# Exploring a nanobody interface with EspC

The target is EspC, a bacterial excreted virulence factor associated with type VII secretion, and the starting design is a 125-residue nanobody that meets it mainly through the CDR3 loop. All structures and binding outcomes here are computed, and none has been measured in an experiment.

Target sequence: MGLFKKARDAAQQGMVHVHGAGPIDPAAFGGPSTRSVAADDPIWAPINGISLQDYAALARDAQARGVTDEAGMIALGSERGWDPADTKAALDGWVQRMGQSMAVGQQFRTLLGY

Starting nanobody: EVQLVESGGGLVQPGGSLRLSCAASRFSISIARMYWVRQAPGKGLEWVSEILPGSGSTKYPDSVKGRFTISRDNAKNTLYLQMNSLRPEDTAVYYCAAIDYYPLIDLDIPVDAYRGQGTLVTVSS

Structure prediction before any mutation:
């Protein structure tokens, strides 16, 4: 999975609203859970020292520089002094957490400035 | 507020057919991954169909493949599930659902979810 998916249509640009699922949790069909996540939940812990805030900053840098693949993202991480293997694990891990919890994805979007 | 409203459920004999509808308001179904999911009495939720935005690619689990067909009418902003060759094990409350994804680079991040209140399908003699 990771960062290699193609661009989506224009209707997905810009604005996403906080509108959680009702009695059906998307996790039941392979989507993320919409349950509340406490600020101190382990899901927020950095991965190899790379926080969600760090990942968002890396993603903004990638967008600004036209980086579109994992190798490029890892190279940007090296500019920050991050080991390439640690960076790959963190990218994969944060994407996995966003697939588990909608709260993580929503926070990531907020950190990106949307 | 976004609403998804299901209709078309009812009592049907084994081998019969039903068509479910899901009318969406304040939300365009053309831009989201749309789903039908079901919950049989005393069991967990099971997805039964997916239709992607844009291309309209569809997916089904083996339990319903060949019998159920998801479709949408973007002009009416309505999602459908055609259910044929119904079996008693298809008895469930059926829900229309959507996951809204935020595109970033080559990644789609699931950031919102919507669901209806469900419509009951009973397959029994």
């Amino acid at each position: 999975m990771g960062l290699f998916k193609k661009a989506r249509d224009a209707a997905q640009q810009g604005m996403v609203h906080v509108h959680g699922a009702g009695p059906i949790d998307p996790a039941a069909f392979g989507g993320p859970s919409t349950r509340s996540v406490a600020a101190d939940d382990p899901i927020w812990a950095p991965i190899n020292g790379i926080s969600l805030q760090d990942y968002a900053a890396l993603a903004r840098d990638a967008q600004a520089r036209g980086v579109t693949d994992e190798a490029g993202m890892i190279a940007l991480g090296s500019e920050r002094g991050w080991d390439p293997a640690d960076t790959k694990a963190a990218l994969d891990g944060w994407v996995q957490r966003m697939g588990q919890s909608m709260a993580v994805g929503q926070q990531f979007r907020t950190l990106l400035g949307y | 507020e976004v609403q998804l409203v299901e209709s078309g459920g009812g009592l049907v004999q084994p081998g019969g057919s039903l068509r479910l509808s899901c009318a969406a308001s304040r939300f365009s179904i053309s831009i989201a991954r749309m789903y039908w999911v079901r919950q049989a009495p005393g069991k967990g939720l099971e997805w039964v169909s997916e239709i992607l935005p844009g291309s309209g690619s569809t997916k089904y689990p083996d339990s319903v493949k060949g019998r159920f067909t998801i479709s949408r009418d973007n002009a009416k902003n309505t999602l459908y599930l055609q259910m044929n060759s119904l079996r008693p094990e298809d008895t469930a409350v059926y829900y229309c659902a959507a996951i809204d994804y935020y595109p970033l680079i080559d990644l789609d991040i699931p950031v919102d979810a919507y669901r209806g209140q469900g419509t009951l399908v009973t397959v029994s003699s």

Residues are numbered sequentially along each chain, without an antibody numbering scheme. In CDR3, L104, I105, L107 and I109 lie against the target's helices, while D112 forms a salt bridge with target R109. Nanobody Y35 and W47 meet target F29, and framework residues V37, L45, Y95 and R115 gather around I24 in a target loop.

Each round makes one or two substitutions in the template, the best design so far. They are carried forward only if predicted binding improves.

## Round 1: What does I105S do in CDR3?

Prediction: Computed binding goes down with I105S. The isoleucine rests against target A59, Q63, T68 and M73, whereas the serine variant cannot be placed reliably. A small, polar side chain probably covers this patch poorly. The starting design remains the template.

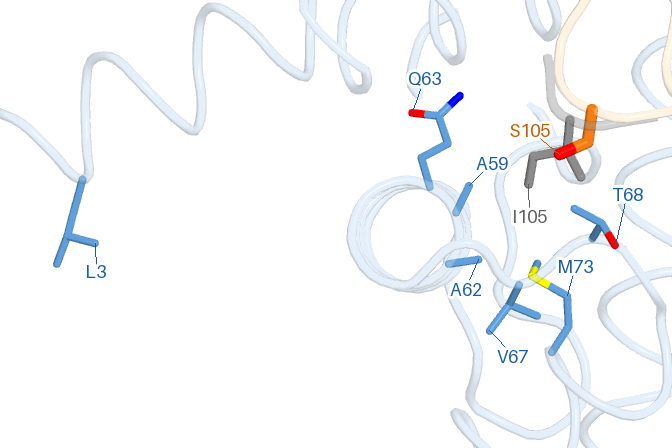
I105S near target A59, Q63, T68 and M73, with the old side chain gray, the new one orange and target residues blue. These views use one predicted model apiece and draw its polar contacts as dashes; the text goes by what most predictions agree on, which may be fewer bonds.

## Round 2: How does Y35R in CDR1 fare?

Prediction: Y35R is predicted to weaken binding. The tyrosine lies against target F29, and with arginine no dependable binding arrangement emerges. A flexible, charged side chain is likely a poorer partner for that nonpolar ring.

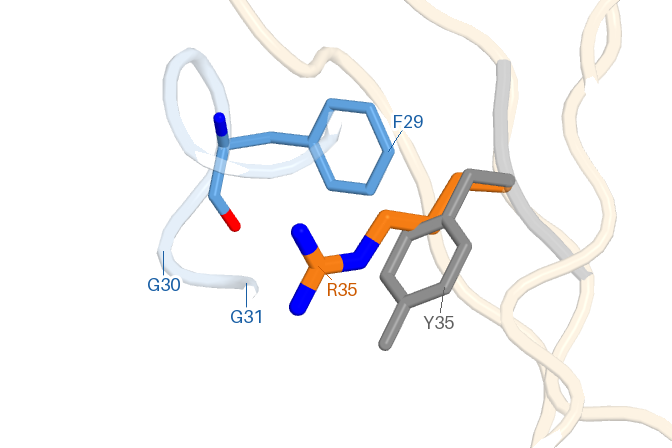
Y35R overlaid on the earlier design's pose, beside target F29, G30 and G31.

## Round 3: What follows from I109G in CDR3?

Prediction: With I109G, predicted binding is weaker. The isoleucine touches M98, G105 and F108 on the target's helical surface, while the variant's position is uncertain. Glycine removes the hydrophobic side chain and may also make the loop floppier.

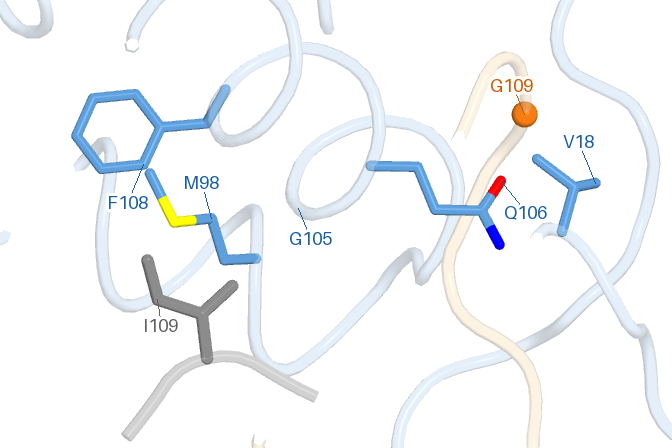
I109G overlaid on the earlier design's pose, near target M98, G105 and F108.

## Round 4: How does Y102L in CDR3 compare?

Prediction: Y102L is predicted to strengthen binding. Like tyrosine, leucine contacts target R109 and Y114, but the nanobody shifts and its own Y114 leaves target H19. The smaller aliphatic side chain may settle more comfortably, though the contacts offer no clear explanation. Y102L joins the template.

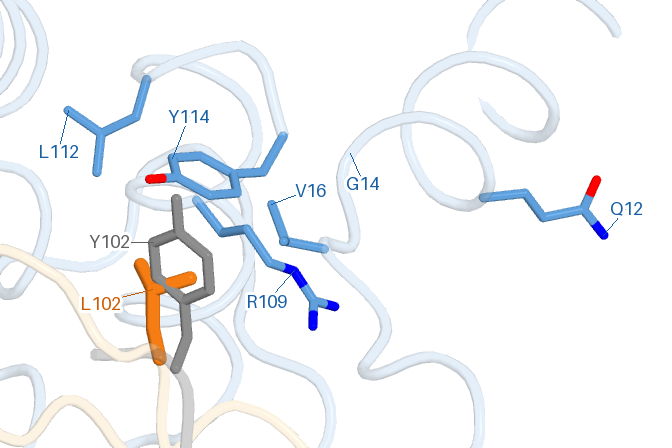
Y102L beside target R109, L112 and Y114.

## Round 5: What happens with A113F in CDR3?

Prediction: Computed binding goes up sharply with A113F. Alanine packs only against target M102. Phenylalanine also reaches target V18, I24, D25, P26, F29 and T34, and its backbone hydrogen-bonds to that of target H19. The ring appears to fill a largely hydrophobic pocket that a methyl group leaves open. Elsewhere, nanobody R115 gains a backbone hydrogen bond with target H19. A113F is carried forward.

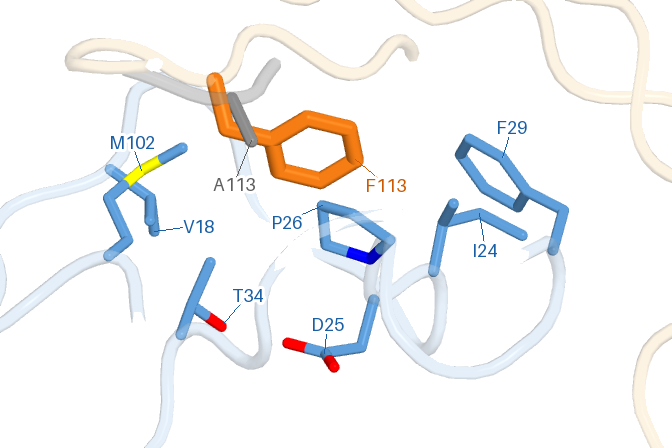
A113F among target I24, P26, F29, T34 and M102.

## Round 6: What do Y35P and I99Y do together?

Prediction: The pair is predicted to weaken binding greatly. Nanobody position 35 still meets target F29, and position 99 in CDR3 still meets target P26. However, the nanobody shifts, and its L104 loses target A59 and F108. Proline may distort the backbone, or tyrosine may crowd the interface, but their effects cannot be separated.

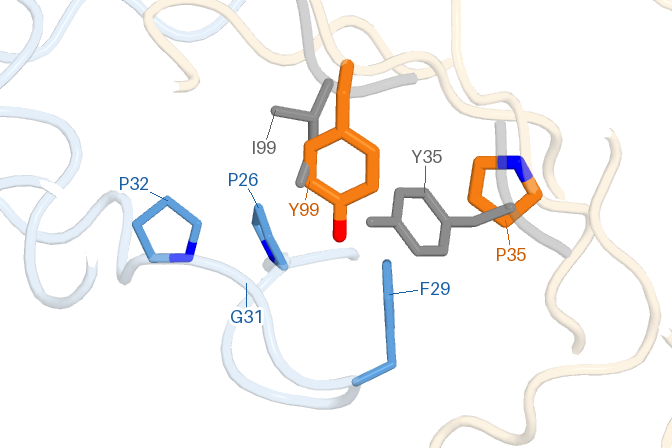
Y35P and I99Y near target P26, F29, G31 and P32.

## Round 7: What is the effect of I109K?

Prediction: Predicted binding is far weaker with I109K. The template's isoleucine contacts target M98, and the lysine variant finds no convincing placement. Burying a charge here is probably costly. Together with the glycine result, this suggests a need for nonpolar bulk.

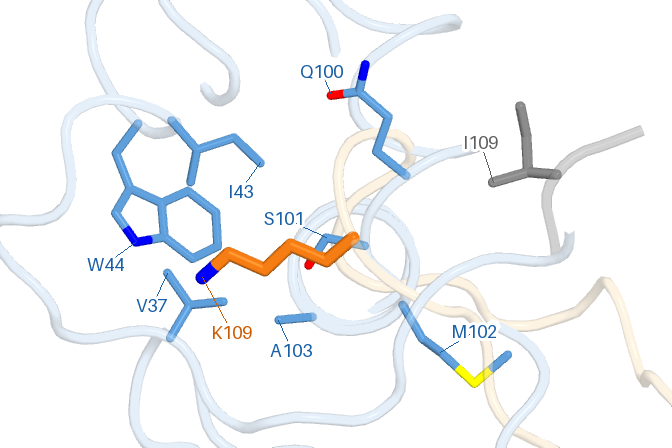
I109K overlaid on the earlier design's pose, with target W44, Q100, S101 and M102.

## Round 8: How do L104F and P110L fare in CDR3?

Prediction: Computed binding goes down steeply. In the template, L104 sits against target A59 and F108, and P110 against target P32. The variant has no trustworthy pose to compare. The larger ring may fit poorly, or the loop may miss proline's rigidity, and either substitution could be responsible.

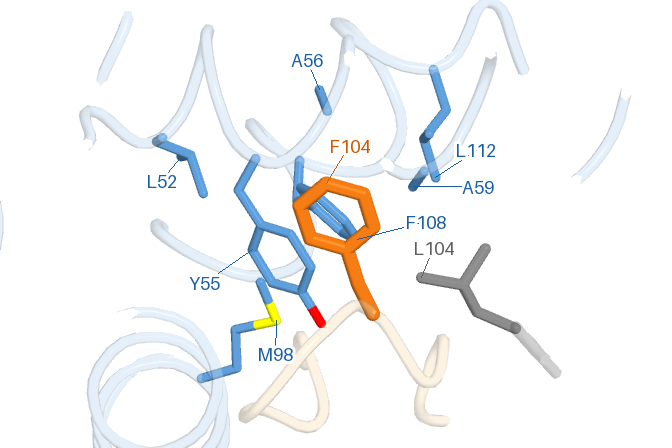
L104F overlaid on the earlier design's pose, near target A59, F108 and L112.

## Round 9: What comes of I31R with D106N?

Prediction: Predicted binding is stronger with this pair. Position 31 in CDR1 makes no lasting target contact before or after, and position 106 in CDR3 only grazes target T68, D69 and E70 in both forms. Removing a negative charge near two acidic residues may ease repulsion, although neither substitution is tested alone. Nanobody R115 also gains a hydrogen bond to the backbone of target A21. Both substitutions enter the template.

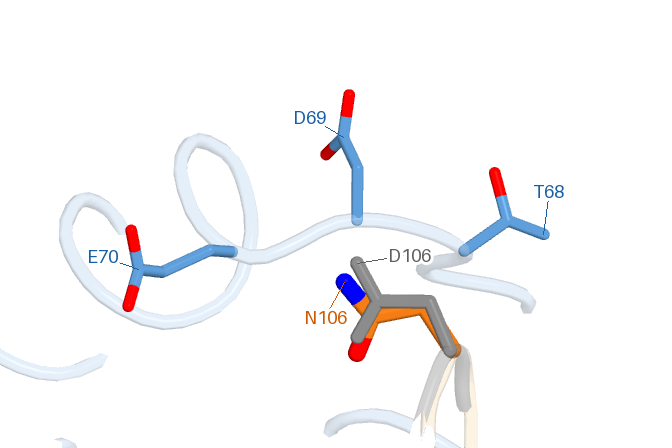
D106N beside target T68, D69 and E70.

## Round 10: What does I99W change?

Prediction: I99W is predicted to weaken binding substantially. Isoleucine only brushes target P26, G31 and P32, whereas tryptophan presses against all three and target M102. Meanwhile, nanobody L104, I105 and F113 lose target A59, M73 and T34, respectively. The bulky ring seems to gain its contacts at the expense of the fit elsewhere.

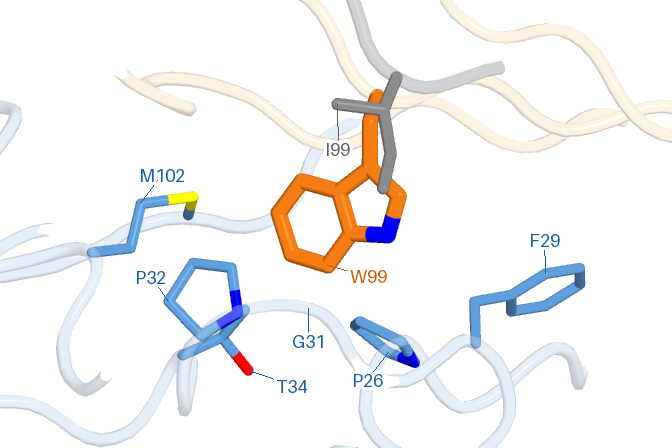
I99W near target P26, G31, P32 and M102.

## Round 11: How do N106Q and D112L compare with the template?

Prediction: Computed binding goes down a long way. Nanobody N106 lies at the fringe of target T68, D69 and E70, while D112 pairs with target R109. The variant cannot be positioned with confidence. Leucine's inability to form the salt bridge is a plausible cause, though glutamine may contribute.

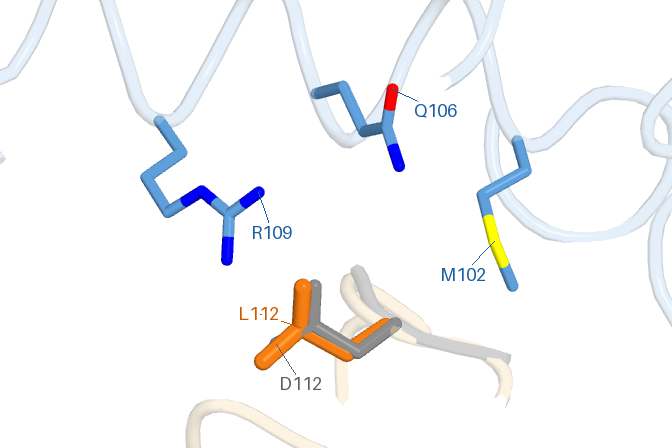
D112L overlaid on the earlier design's pose, beside target M102, Q106 and R109.

## Round 12: What happens with L107W and P110W?

Prediction: With both tryptophans in CDR3, predicted binding is much weaker. Position 107 gives up target V95 and finds no stable partner. Position 110 keeps target P32 and adds target P26, F29, G31 and M102. That wider contact may be unable to offset the loss of leucine's packing or proline's hold on the loop shape.

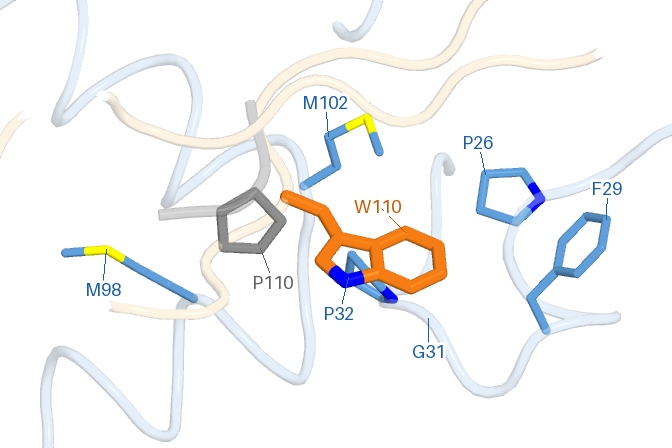
P110W among target P26, F29, P32 and M102.

## Round 13: What is the effect of I105L with F113A?

Prediction: These substitutions are predicted to weaken binding. Position 105 keeps target M73 but trades target T68 for A59 and A62. Alanine at 113 retains target M102 while losing target I24, P26, F29 and T34. Given round 5, the emptied pocket is the likely cause, and leucine's own effect remains unknown.

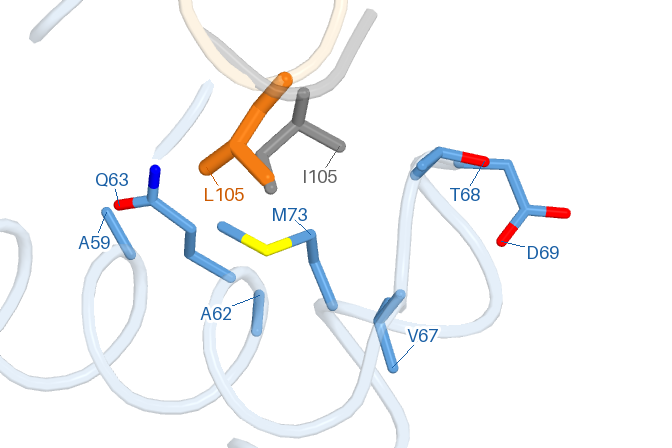
I105L near target A59, A62, T68 and M73.

## Round 14: How does L102H fare?

Prediction: Computed binding goes down with L102H. Leucine touches target R109 and Y114, but histidine keeps only the latter. Since leucine also outperforms tyrosine, an aliphatic side chain may suit this spot better than a ring bearing polar atoms.

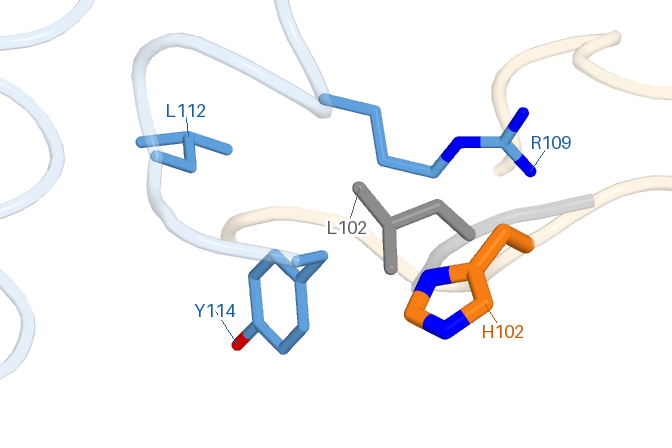
L102H beside target R109, L112 and Y114.

## Round 15: What do L107D and D112Y do together?

Prediction: Predicted binding is weaker for the pair. Aspartate at 107 still touches target V95, putting a charge against a nonpolar side chain. Tyrosine at 112 lies against target Q106 and R109, replacing the salt bridge to that arginine with a hydrogen bond. Either change in chemistry could account for the decline.

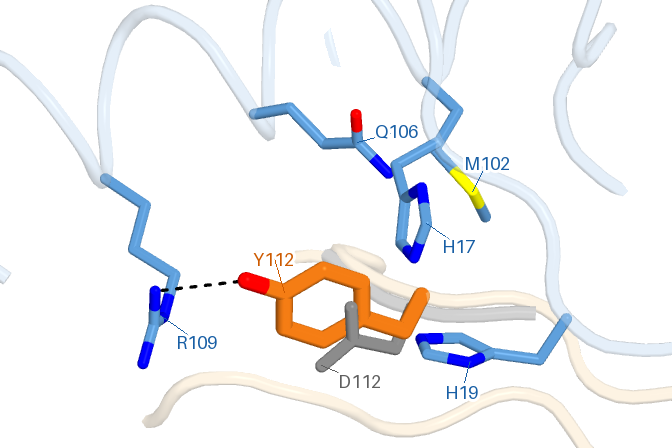
D112Y near target H19, Q106 and R109.

## Round 16: What follows from D112G?

Prediction: D112G is predicted to weaken binding severely. The salt bridge with target R109 disappears, and glycine merely skims target M102. This single substitution points to the charge pair as important, although added backbone flexibility may also matter.

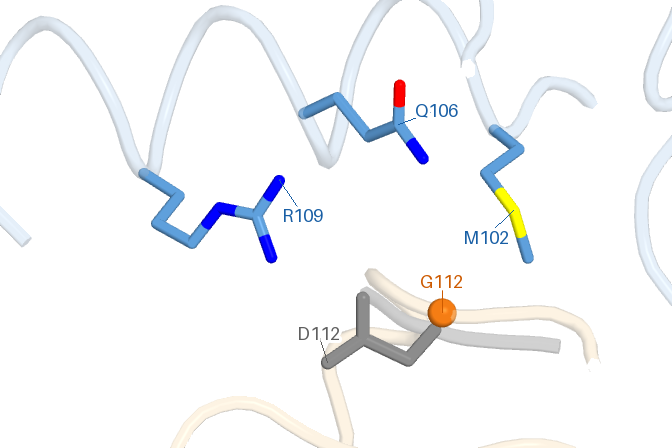
D112G beside target M102, Q106 and R109.

## Round 17: What does F113V do?

Prediction: Computed binding goes down sharply with F113V. Valine keeps target P26 and M102 but loses target I24, F29 and T34. Nanobody R115 also loses its hydrogen bonds to the backbone of target G20 and A21. Hydrophobic character alone seems insufficient without the ring's reach.

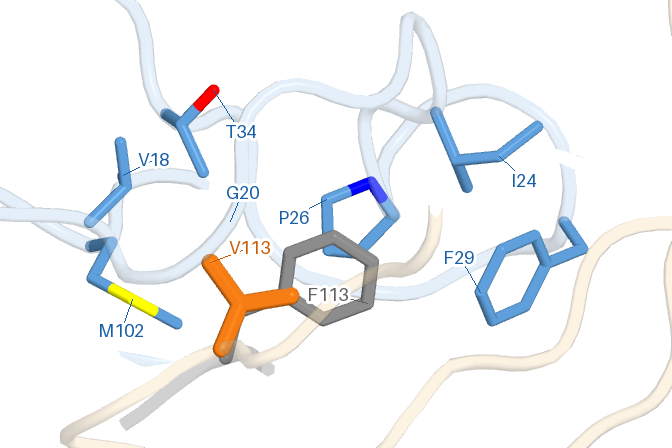
F113V among target I24, P26, F29, T34 and M102.

## Round 18: How do L102Y and P110I fare?

Prediction: Predicted binding is far weaker with these two. The template's L102 meets target R109 and Y114, and its P110 meets target P32, but the variant yields no reliable complex. Restoring tyrosine reverses round 4, and replacing proline may add a cost by altering the loop's shape.

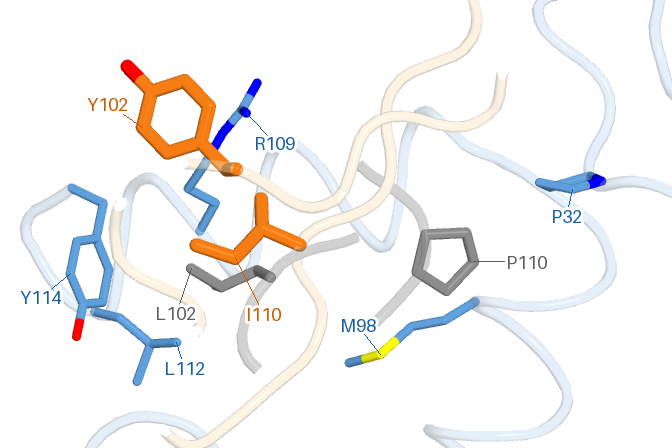
L102Y and P110I overlaid on the earlier design's pose, near target P32, R109 and Y114.

## Round 19: What comes of V111S with F113I?

Prediction: Together they are predicted to weaken binding greatly. Serine at 111 preserves the backbone hydrogen bond to target Q106 but loses valine's packing against target G105 and R109. Isoleucine at 113 keeps target P26, T34 and M102 but misses target I24 and F29. Both losses of nonpolar contact may contribute, and the template stays unchanged.

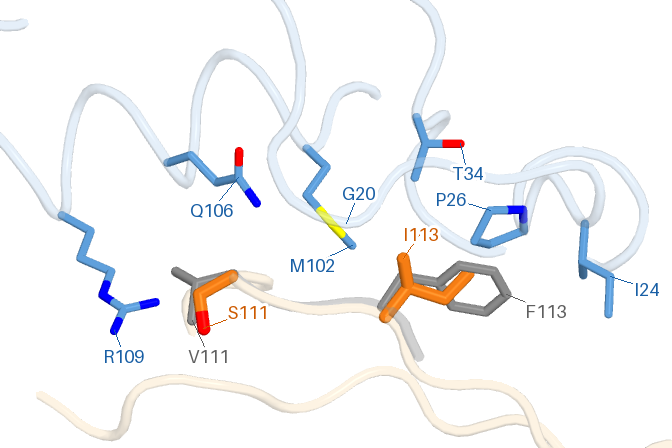
V111S and F113I near target I24, P26, M102, Q106 and R109.

## The resulting design

The best design overall carries I31R, Y102L, D106N and A113F. Its predicted binding is far stronger than that of the start, and its interface is modelled with confidence.

Final nanobody: EVQLVESGGGLVQPGGSLRLSCAASRFSISRARMYWVRQAPGKGLEWVSEILPGSGSTKYPDSVKGRFTISRDNAKNTLYLQMNSLRPEDTAVYYCAAIDYLPLINLDIPVDFYRGQGTLVTVSS

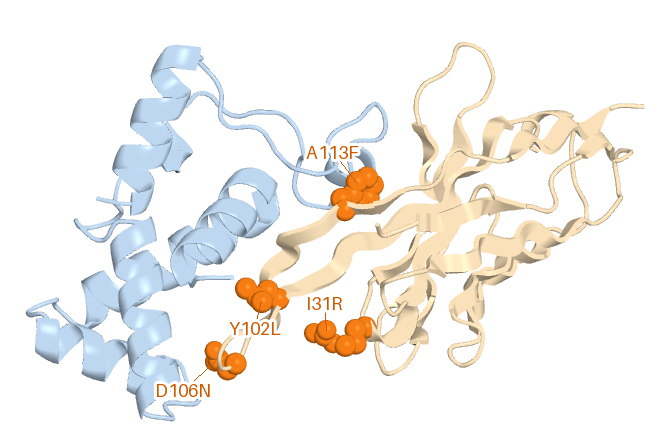
The whole final complex, with EspC pale blue, the nanobody pale orange and side chains that differ from the start as orange spheres.

## What EspC wants from a binder

The predictions favor a largely hydrophobic CDR3 with one well-placed salt bridge. The clearest preferences are for phenylalanine at nanobody position 113, spanning target I24, P26, F29, T34 and M102, and aspartate at 112, opposite target R109.

They also favor aliphatic side chains at nanobody positions 102, 105 and 109, and tyrosine at 35 against target F29. Keeping nanobody L104, L107, P110 and V111 looks sensible, though these are changed only in pairs. The same caution applies to the neutral N106 near target D69 and E70, whose predicted benefit cannot be separated from that of nanobody R31.

The predictions argue against shrinking the side chains at 105, 109 or 113, putting charges against nonpolar patches, removing the salt bridge, or placing a large ring at 99. Extra bulk appears to help where a pocket has room for it, and more contacts alone do not ensure stronger predicted binding.